Client: The site mixes oily side chains and an exposed tryptophan with charged and polar groups, mostly on helices. How does an antibody cover the first kind while satisfying the second? The target is a DUF721 domain-containing protein from Acidobacteriota.

Target sequence: MPAALMELLRTTPLSVGKVGFAWRAVVGPAIERATSVKLEGDMLIVETTSPQWANEIRRSSATILMRLESFLGKDVVKSITVRRHHR

Starting antibody Fv, numbered sequentially along each chain: VH: EVQLVESGGGVVQPGGSLRLSCAASGFTFSSSVMHWVRQAPGKGLEWVSVIHYEGGVTYYADSVKGRFSISRDDSKNSLYLQMNSLRTEDTALYYCAKATKYPDDDDDIYVYPIDVWGQGTTVTVSS VL: QSVLTQPPSASGTPGQRVTISCSGSSSLFARLDVNWYQQLPGTAPKLLIYSNNKRPSGVPDRFSGSKSGTSASLAISGLQSEDEADYYCAAYELLFEWVFGGGTKLTVL

Co-folded model of the target and the binder:
Amino acid sequence: MPAALMELLRTTPLSVGKVGFAWRAVVGPAIERATSVKLEGDMLIVETTSPQWANEIRRSSATILMRLESFLGKDVVKSITVRRHHR
Amino acid sequence: EVQLVESGGGVVQPGGSLRLSCAASGFTFSSSVMHWVRQAPGKGLEWVSVIHYEGGVTYYADSVKGRFSISRDDSKNSLYLQMNSLRTEDTALYYCAKATKYPDDDDDIYVYPIDVWGQGTTVTVSS
Amino acid sequence: QSVLTQPPSASGTPGQRVTISCSGSSSLFARLDVNWYQQLPGTAPKLLIYSNNKRPSGVPDRFSGSKSGTSASLAISGLQSEDEADYYCAAYELLFEWVFGGGTKLTVL
């Protein structure tokens, strides 16, 4: 991700689309397609039906938070909670 | 016994292409996370790429992104690396590697370190 | 380029304890899991330590790992001649992505 695009994103008002774009940029299109994300306050809620992706996202959460900060700015997302949907 | 056998290495000019193969046996390939790792002559290890069994999820090192493509054929227990636009800095021994499930902490969390390696196949990119 | 830094070489005599360090260029390193690999001459790497300090079955307990802040260490106690090898740290960054250190050549004198 070019530094200029990241800085432009950082200065744009927060929105559902901005959070979704940042998520896809950090985790890639395949994981983005297999998950859904919602920002509640400063907590990013990630939902998936895959127990393996849930585990790996939890394990990767520190890196994901750091990279989301590059897109969204400091203190926007402070934690990640992974929920697994059942049928 | 888990075995990984790489093939398809060779000598190629800059800008050329090669396709590496890795034949796997001794484990359930279709449920395994697979990696390519390379080692330039006299140098250290460099992670190249991973492919997950679920959804065909792939990731690449920045140094190869856009030029290399990892793939798998579960019916043939085979892993592949398509290498395009090759550069002299891609010269290396290329290892096929398997992640293995290991326990982590007491809360039923598992981790998947790169664990089993093949012997590698040599790629030389030179004019 | 973010890289894990290891000393290029280390040495010891049989029976000694040797440590090999690994440090990350990023403050994030403190939160990453670190593995250690042994590569004997002419062979493929072997996993020695996973998740900072855990040993796979079959790895002698004289190999141990630790991690504190921005630094990780592999310790080899009761050094033996067969421990002469290259040693690599690796950090788990994101969703099955890894980065390797530059390696440390251990010589047993």
């Amino acid at each position: 991700m070019p530094a200029a695009l990241m800085e432009l994103l950082r200065t744009t008002p927060l929105s559902v689309g901005k959070v979704g774009f940042a998520w896809r940029a950090v985790v890639g299109p395949a994981i983005e397609r297999a998950t859904s994300v919602k920002l509640e306050g400063d907590m990013l809620i990630v939902e998936t039906t895959s127990p393996q992706w849930a585990n790996e996202i939890r394990r990767s959460s520190a890196t994901i938070l750091m990279r989301l900060e590059s897109f969204l700015g400091k203190d926007v997302v402070k934690s990640i909670t992974v929920r697994r949907h059942h049928r | 016994e888990v075995q990984l056998v790489e093939s398809g290495g060779g000598v190629v000019q800059p800008g050329g292409s090669l396709r590496l193969s890795c034949a796997a046996s001794g484990f359930t390939f279709s449920s395994s996370v697979m990696h390519w790792v390379r080692q330039a002559p006299g140098k250290g290890l460099e992670w190249v790429s991973v492919i997950h069994y679920e959804g065909g999820v792939t990731y690449y090192a920045d140094s190869v992104k856009g030029r290399f493509s990892i793939s798998r054929d579960d019916s043939k227990n085979s892993l592949y690396l398509q290498m395009n636009s090759l550069r002299t800095e891609d010269t290396a021994l290329y290892y096929c590697a398997k992640a293995t499930k290991y326990p982590d902490d007491d809360d039923d969390i598992y981790v998947y370190p790169i664990d089993v390696w093949g012997q590698g196949t040599t790629v030389t990119v030179s004019s | 380029q973010s890289v894990l830094t290891q000393p290029p070489s280390a040495s010891g005599t049989p029976g000694q304890r040797v440590t090999i360090s690994c440090s990350g260029s990023s403050s994030l390193f403190a939160r990453l899991d670190v593995n250690w690999y042994q590569q004997l001459p002419g062979t493929a790497p072997k996993l020695l330590i996973y998740s900072n300090n855990k040993r796979p079955s079959g790895v002698p307990d004289r190999f141990s790992g630790s991690k504190s802040g921005t630094s990780a260490s592999l310790a080899i106690s009761g050094l033996q001649s067969e421990d002469e090898a290259d040693y690599y740290c690796a950090a788990y960054e994101l969703l099955f992505e890894w980065v390797f250190g530059g390696g440390t050549k251990l010589t047993v004198l």

Consultant: Each substitution tests that balance against the reference, the best design so far. All the structures and outcomes here are computed, not measured.

Client: The first trial is heavy-chain Tyr110 to Phe. The tyrosine's backbone hydrogen-bonds to target Asn55.

Consultant: That is predicted to be neutral, so the reference stays. The bond survives, as it needs no hydroxyl, and heavy-chain Tyr112 now meets target Gln52.

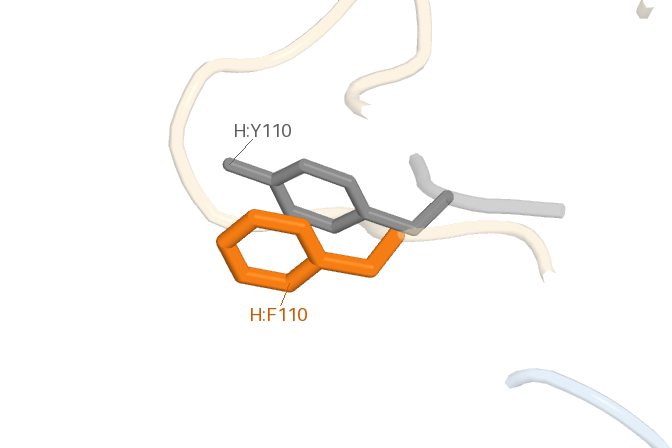
Heavy-chain Tyr110 to Phe, with the old side chain gray and the new one orange; target residues, blue in close-ups, are too distant to be drawn here. Each close-up shows one of several predicted models, with close polar atoms joined by dashes; a bond that most other predictions lack is treated as absent in the text.

Client: What about heavy-chain Tyr59 to Asp? This tyrosine hydrogen-bonds to the backbone of target Val27.

Consultant: Predicted affinity is lower, and the complex cannot be modelled with confidence. Aspartate is probably too short to reach that backbone, and it brings a charge toward a nonpolar patch.

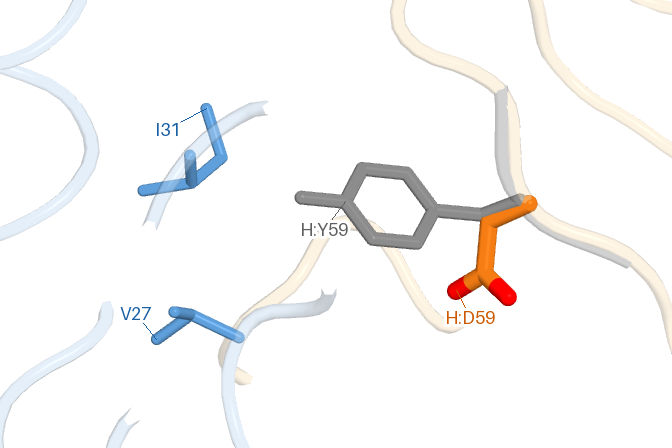
Heavy-chain Tyr59 to Asp, laid onto the reference pose, with target Val27 and Ile31.

Client: Next is heavy-chain Val57 to Leu, where valine rests against target Ala30, Ile31 and Trp53.

Consultant: The calculation disfavors it and yields no reliable pose. Leucine is also hydrophobic but reaches farther, so I suspect there is too little room.

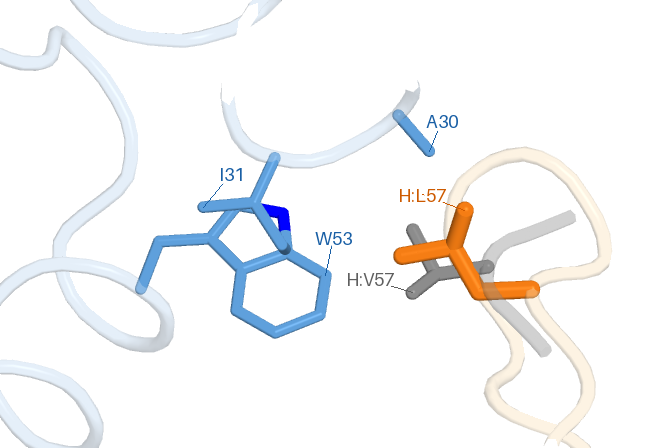
Heavy-chain Val57 to Leu, with target Ala30, Ile31 and Trp53.

Client: Heavy-chain Glu54 hydrogen-bonds to target Ser50 and Trp53. What does Glu54 to Ile do?

Consultant: It makes a poorer predicted binder, whose placement is uncertain. Isoleucine's side chain cannot hydrogen-bond, and its branched shape may not suit this polar edge of the site.

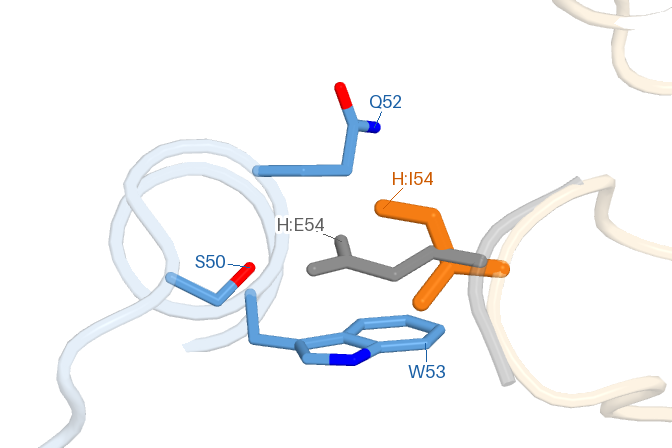
Heavy-chain Glu54 to Ile, with target Ser50, Gln52 and Trp53.

Client: And light-chain Leu28 to Thr? The leucine lies across target Ala62, Thr63 and Met66.

Consultant: This is predicted to be deleterious, with no dependable picture of the complex. The shorter, more polar threonine likely covers that largely nonpolar stretch less well.

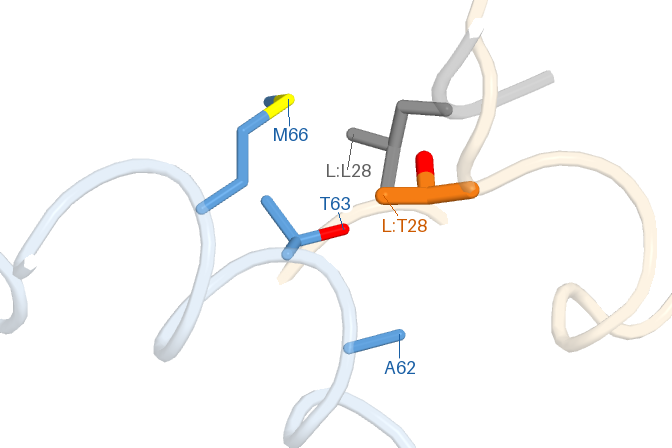
Light-chain Leu28 to Thr, with target Ala62, Thr63 and Met66.

Client: Now heavy-chain Gly55 to Leu. The glycine has no consistent contact with the target.

Consultant: The calculation favors it, and it becomes the reference. Leucine reaches target Ala34, plausibly burying hydrophobic surface that glycine leaves open. Heavy-chain Glu54 trades its hydrogen bond to target Trp53 for packing against it, and heavy-chain Tyr112 meets target Gln52.

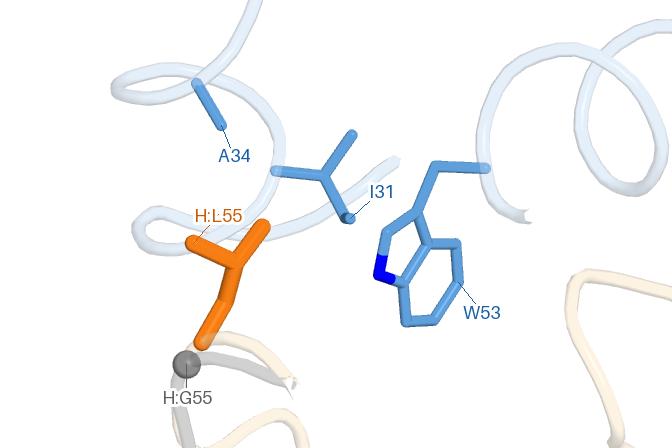
Heavy-chain Gly55 to Leu, with target Ile31, Ala34 and Trp53.

Client: How about light-chain Leu95 to Ser? That leucine nestles among target Val27, Trp53, Glu56, Ile57 and Ser60, and its backbone hydrogen-bonds to Ser60.

Consultant: Predicted affinity is far lower, and no convincing pose emerges. The leucine appears to be a hydrophobic anchor, filling a space that small, polar serine would leave mostly empty.

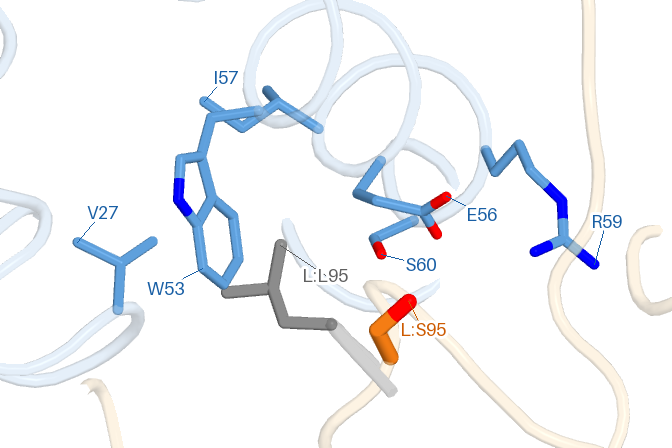
Light-chain Leu95 to Ser, laid onto the reference pose, with target residues including Val27, Trp53, Ile57 and Ser60.

Client: Take heavy-chain His52 to Lys. In the reference, histidine hydrogen-bonds to target Gln52 and leans on target Trp53.

Consultant: The variant is a much poorer predicted binder and cannot be placed reliably. A compact ring may suit the tryptophan's surroundings better than a long, flexible chain whose charge is costly to bury.

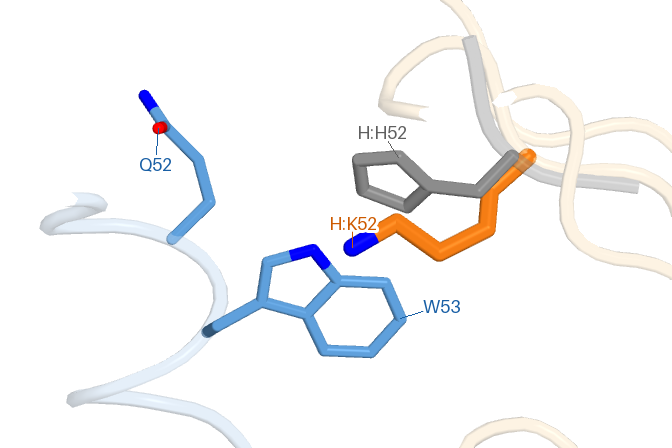
Heavy-chain His52 to Lys, with target Gln52 and Trp53.

Client: What of light-chain Leu95 to Pro, at that same spot among target Val27, Trp53 and Ser60?

Consultant: It is strongly disfavored by the calculation, again without a trustworthy pose. Proline is nonpolar, but it lacks leucine's reach, constrains the loop and has no backbone NH to donate. As with serine, poor filling of the space is a likely cause.

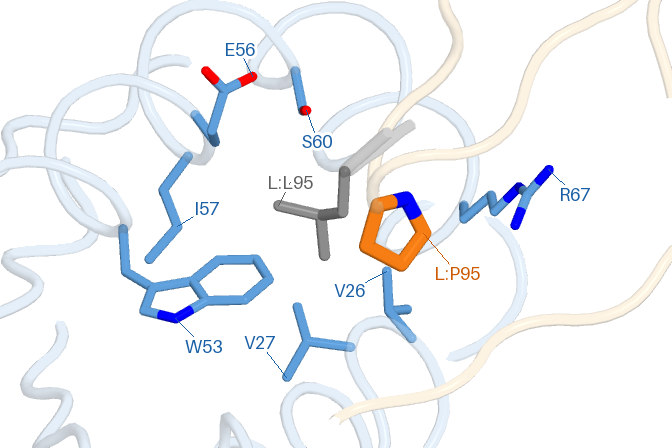
Light-chain Leu95 to Pro, laid onto the reference pose, with target residues including Val27, Trp53, Ile57 and Ser60.

Client: Then heavy-chain Glu54 to Asn. The glutamate currently hydrogen-bonds to target Ser50 and touches target Trp53.

Consultant: Predicted affinity falls. Asparagine keeps the Ser50 bond but loses the Trp53 contact, while heavy-chain His52 and Tyr112 let go of target Gln52. Polarity alone seems insufficient. Glutamate's length or charge may matter, since both asparagine and isoleucine lack them.

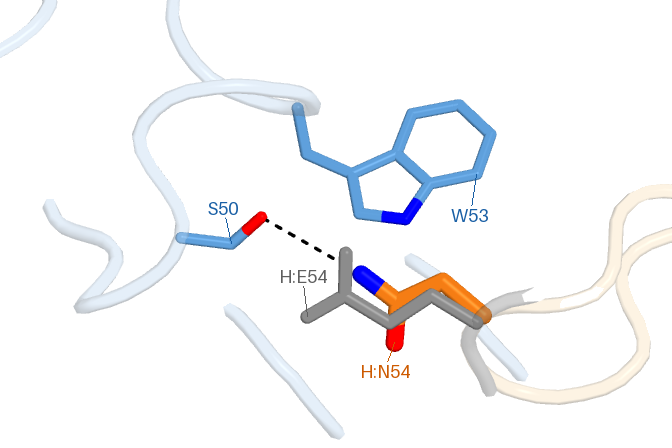
Heavy-chain Glu54 to Asn, with target Ser50 and Trp53.

Client: Light-chain Leu94 sits against target Thr63 and Ile64. What happens with Leu94 to Gly?

Consultant: It is predicted to be strongly beneficial and becomes the reference. Glycine only grazes target Glu56, Ser60 and Thr63, but other contacts shift. Light-chain Tyr92 gains a hydrogen bond to target Arg59, and heavy-chain Tyr59 and Glu54 settle against target Val27 and Gln52, respectively. Heavy-chain His52 and Tyr53 lose hydrogen bonds to target Gln52, and heavy-chain Val111 leaves target Arg59.

That exchange doesn't obviously explain so large a gain. Perhaps less bulk, or more backbone freedom, lets the loop seat better around light-chain Leu95.

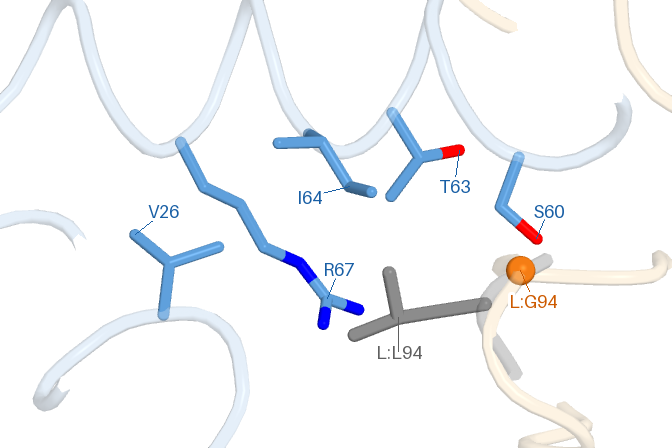
Light-chain Leu94 to Gly, with target Val26, Ser60, Thr63, Ile64 and Arg67.

Client: Consider heavy-chain Leu55 to Glu. The leucine now contacts both Ala34 and Trp53 of the target.

Consultant: This is a poorer predicted binder. Glutamate finds no stable partner, and heavy-chain Glu54, Val57 and Tyr59 lose contacts with target Ser50, Ile31 and Val27, respectively. Leucine outdoing both glycine and glutamate suggests that nonpolar contact is what counts here.

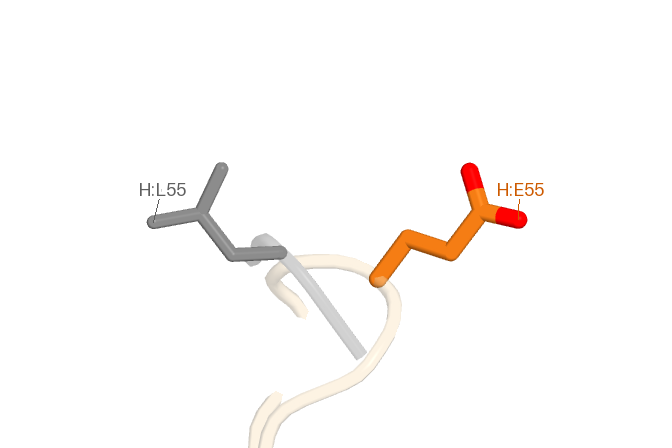
Heavy-chain Leu55 to Glu, with the reference laid onto the new pose and no target residue near enough to draw.

Client: And heavy-chain Ile109 to Tyr? The isoleucine makes no lasting target contact.

Consultant: Predicted affinity is about unchanged, so isoleucine stays. Tyrosine brushes target Asn55 and Arg58, and light-chain Asp33 regains a salt bridge to target Arg59 seen in the starting design. Such exposed contacts may offer little over contact with water.

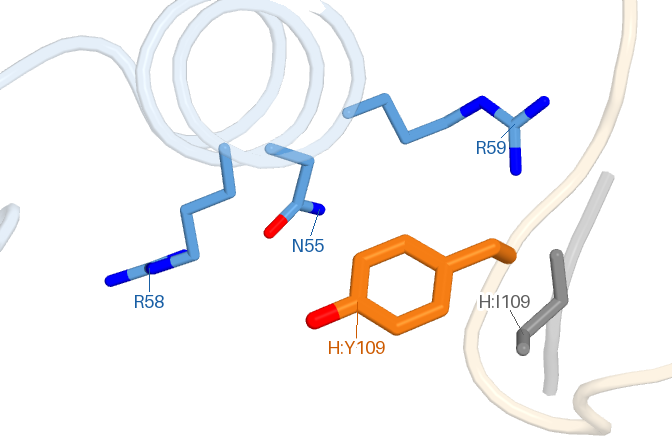
Heavy-chain Ile109 to Tyr, with target Asn55, Arg58 and Arg59.

Client: This trial pairs heavy-chain Gly56 to Asn with light-chain Glu97 to Gln. The glycine has no regular target contact, and the glutamate forms a salt bridge with target Arg67.

Consultant: The pair is predicted to be beneficial, and both substitutions join the reference. Asparagine stays clear of the target, and glutamine only skims Arg67. Light-chain Leu95 gains a backbone hydrogen bond to target Glu56, while heavy-chain Glu54 loses its bond to target Ser50 and light-chain Glu93 its backbone bond to target Thr63. The contacts leave the gain unexplained, and neither substitution can be credited alone.

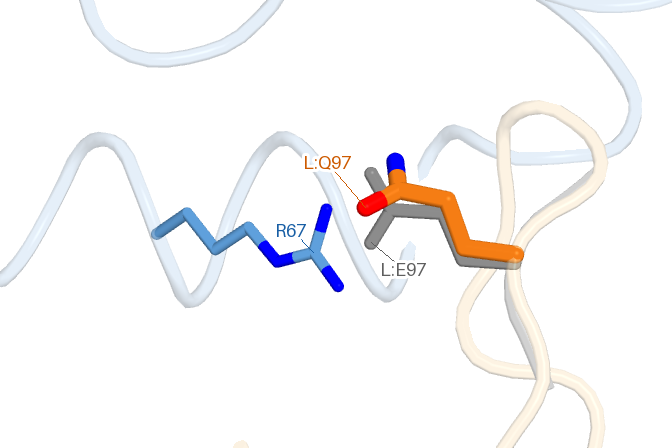
Light-chain Glu97 to Gln, with target Arg67.

Client: What about heavy-chain Val57 to Ala? Valine at this stage touches target Ile31 and Trp53.

Consultant: The calculation is indifferent, so valine is kept. Alanine holds both contacts, heavy-chain Leu55 regains target Ala34, and heavy-chain Glu54 slips off target Gln52. Together with the leucine result on an earlier reference, this suggests a tight spot that tolerates shrinking better than growth.

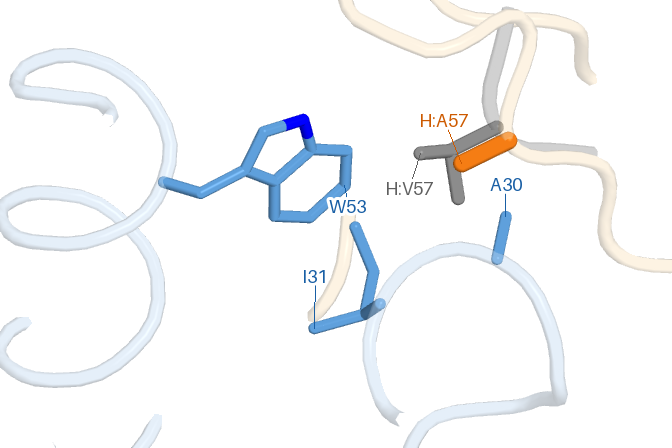
Heavy-chain Val57 to Ala, with target Ala30, Ile31 and Trp53.

Client: Now heavy-chain His52 to Glu, along with light-chain Gly94 to Ser. The histidine rests on target Trp53, and the glycine lightly contacts target Glu56, Ser60 and Thr63.

Consultant: Together they are disfavored by the calculation. Glutamate keeps the Trp53 contact and hydrogen-bonds to target Gln52, while serine presses on Ser60 and Thr63. Heavy-chain Glu54, Ile109 and Tyr110 pick up contacts with target Ser50, Arg59 and Asn55, respectively. However, Glu54 loses Trp53, and heavy-chain Tyr59 stops lying against target Val27. Those losses may outweigh the gains, though either substitution could be responsible.

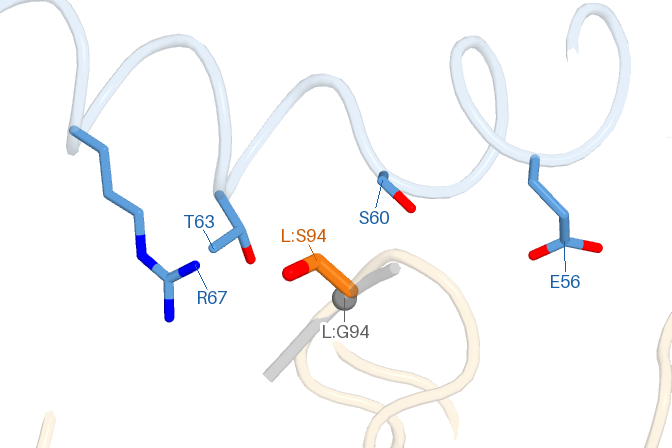
Light-chain Gly94 to Ser, with target Glu56, Ser60, Thr63 and Arg67.

Client: How does light-chain Arg31 to Gln fare with light-chain Leu95 to Asn? The arginine touches target Ala62. The leucine contacts target Val27, Trp53, Ser60 and Ile64, with backbone bonds to target Glu56 and Ser60.

Consultant: Predicted affinity drops sharply, and the pose is unresolved. Given the serine and proline results, losing the leucine is the likelier cause, but the two substitutions aren't separated.

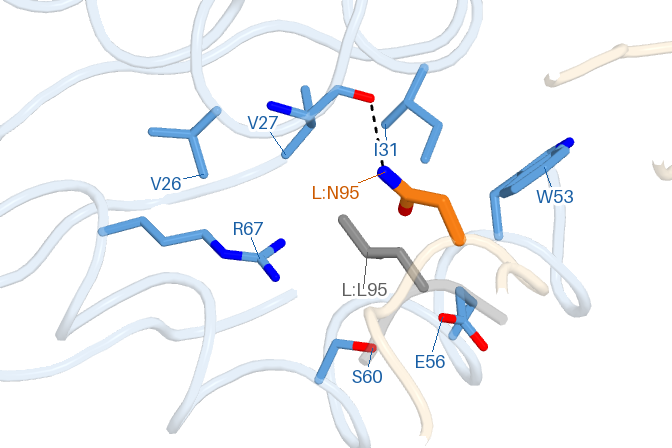
Light-chain Leu95 to Asn, with target residues including Val27, Trp53, Glu56 and Ser60.

Client: Which design comes out best overall?

Consultant: The one carrying heavy-chain Gly55 to Leu and Gly56 to Asn, plus light-chain Leu94 to Gly and Glu97 to Gln. It is a far better predicted binder than the start, with a confidently modelled interface.

Its sequence is: VH: EVQLVESGGGVVQPGGSLRLSCAASGFTFSSSVMHWVRQAPGKGLEWVSVIHYELNVTYYADSVKGRFSISRDDSKNSLYLQMNSLRTEDTALYYCAKATKYPDDDDDIYVYPIDVWGQGTTVTVSS VL: QSVLTQPPSASGTPGQRVTISCSGSSSLFARLDVNWYQQLPGTAPKLLIYSNNKRPSGVPDRFSGSKSGTSASLAISGLQSEDEADYYCAAYEGLFQWVFGGGTKLTVL

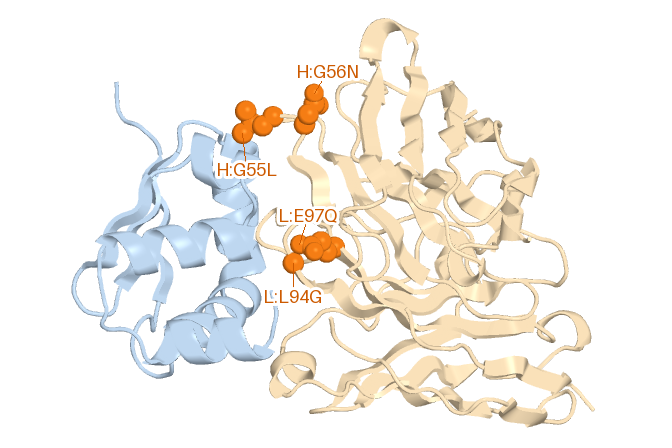
The final complex, with the target pale blue, the binder pale orange and the side chains that differ from the start as orange spheres.

Client: So what does this target want from a binder?

Consultant: The predictions favor close coverage of the patch around target Val27, Ile31 and Trp53. Light-chain Leu95 appears central, with its hydrophobic side chain and its backbone bonds to target Glu56 and Ser60. On the heavy chain they favor histidine at 52, glutamate at 54, leucine at 55, a small nonpolar residue at 57 and tyrosine at 59. On the light chain they favor leucine at 28, near target Met66, and glycine at 94.

Light-chain Phe96 also covers target Trp53, Tyr92 hydrogen-bonds to target Glu56 and Arg59, and Glu93 pairs with target Arg67, though none is varied here. Heavy-chain 109 and 110 look more tolerant.

The predictions argue against shrinking light-chain Leu95 or Leu28 or making them polar, and against leucine at light-chain 94 or heavy-chain 57. They also disfavor lysine at heavy-chain 52 and acidic residues at heavy-chain 55 or 59. Overall, they seem to reward a good fit at the hydrophobic patch more than extra polar contacts around its rim.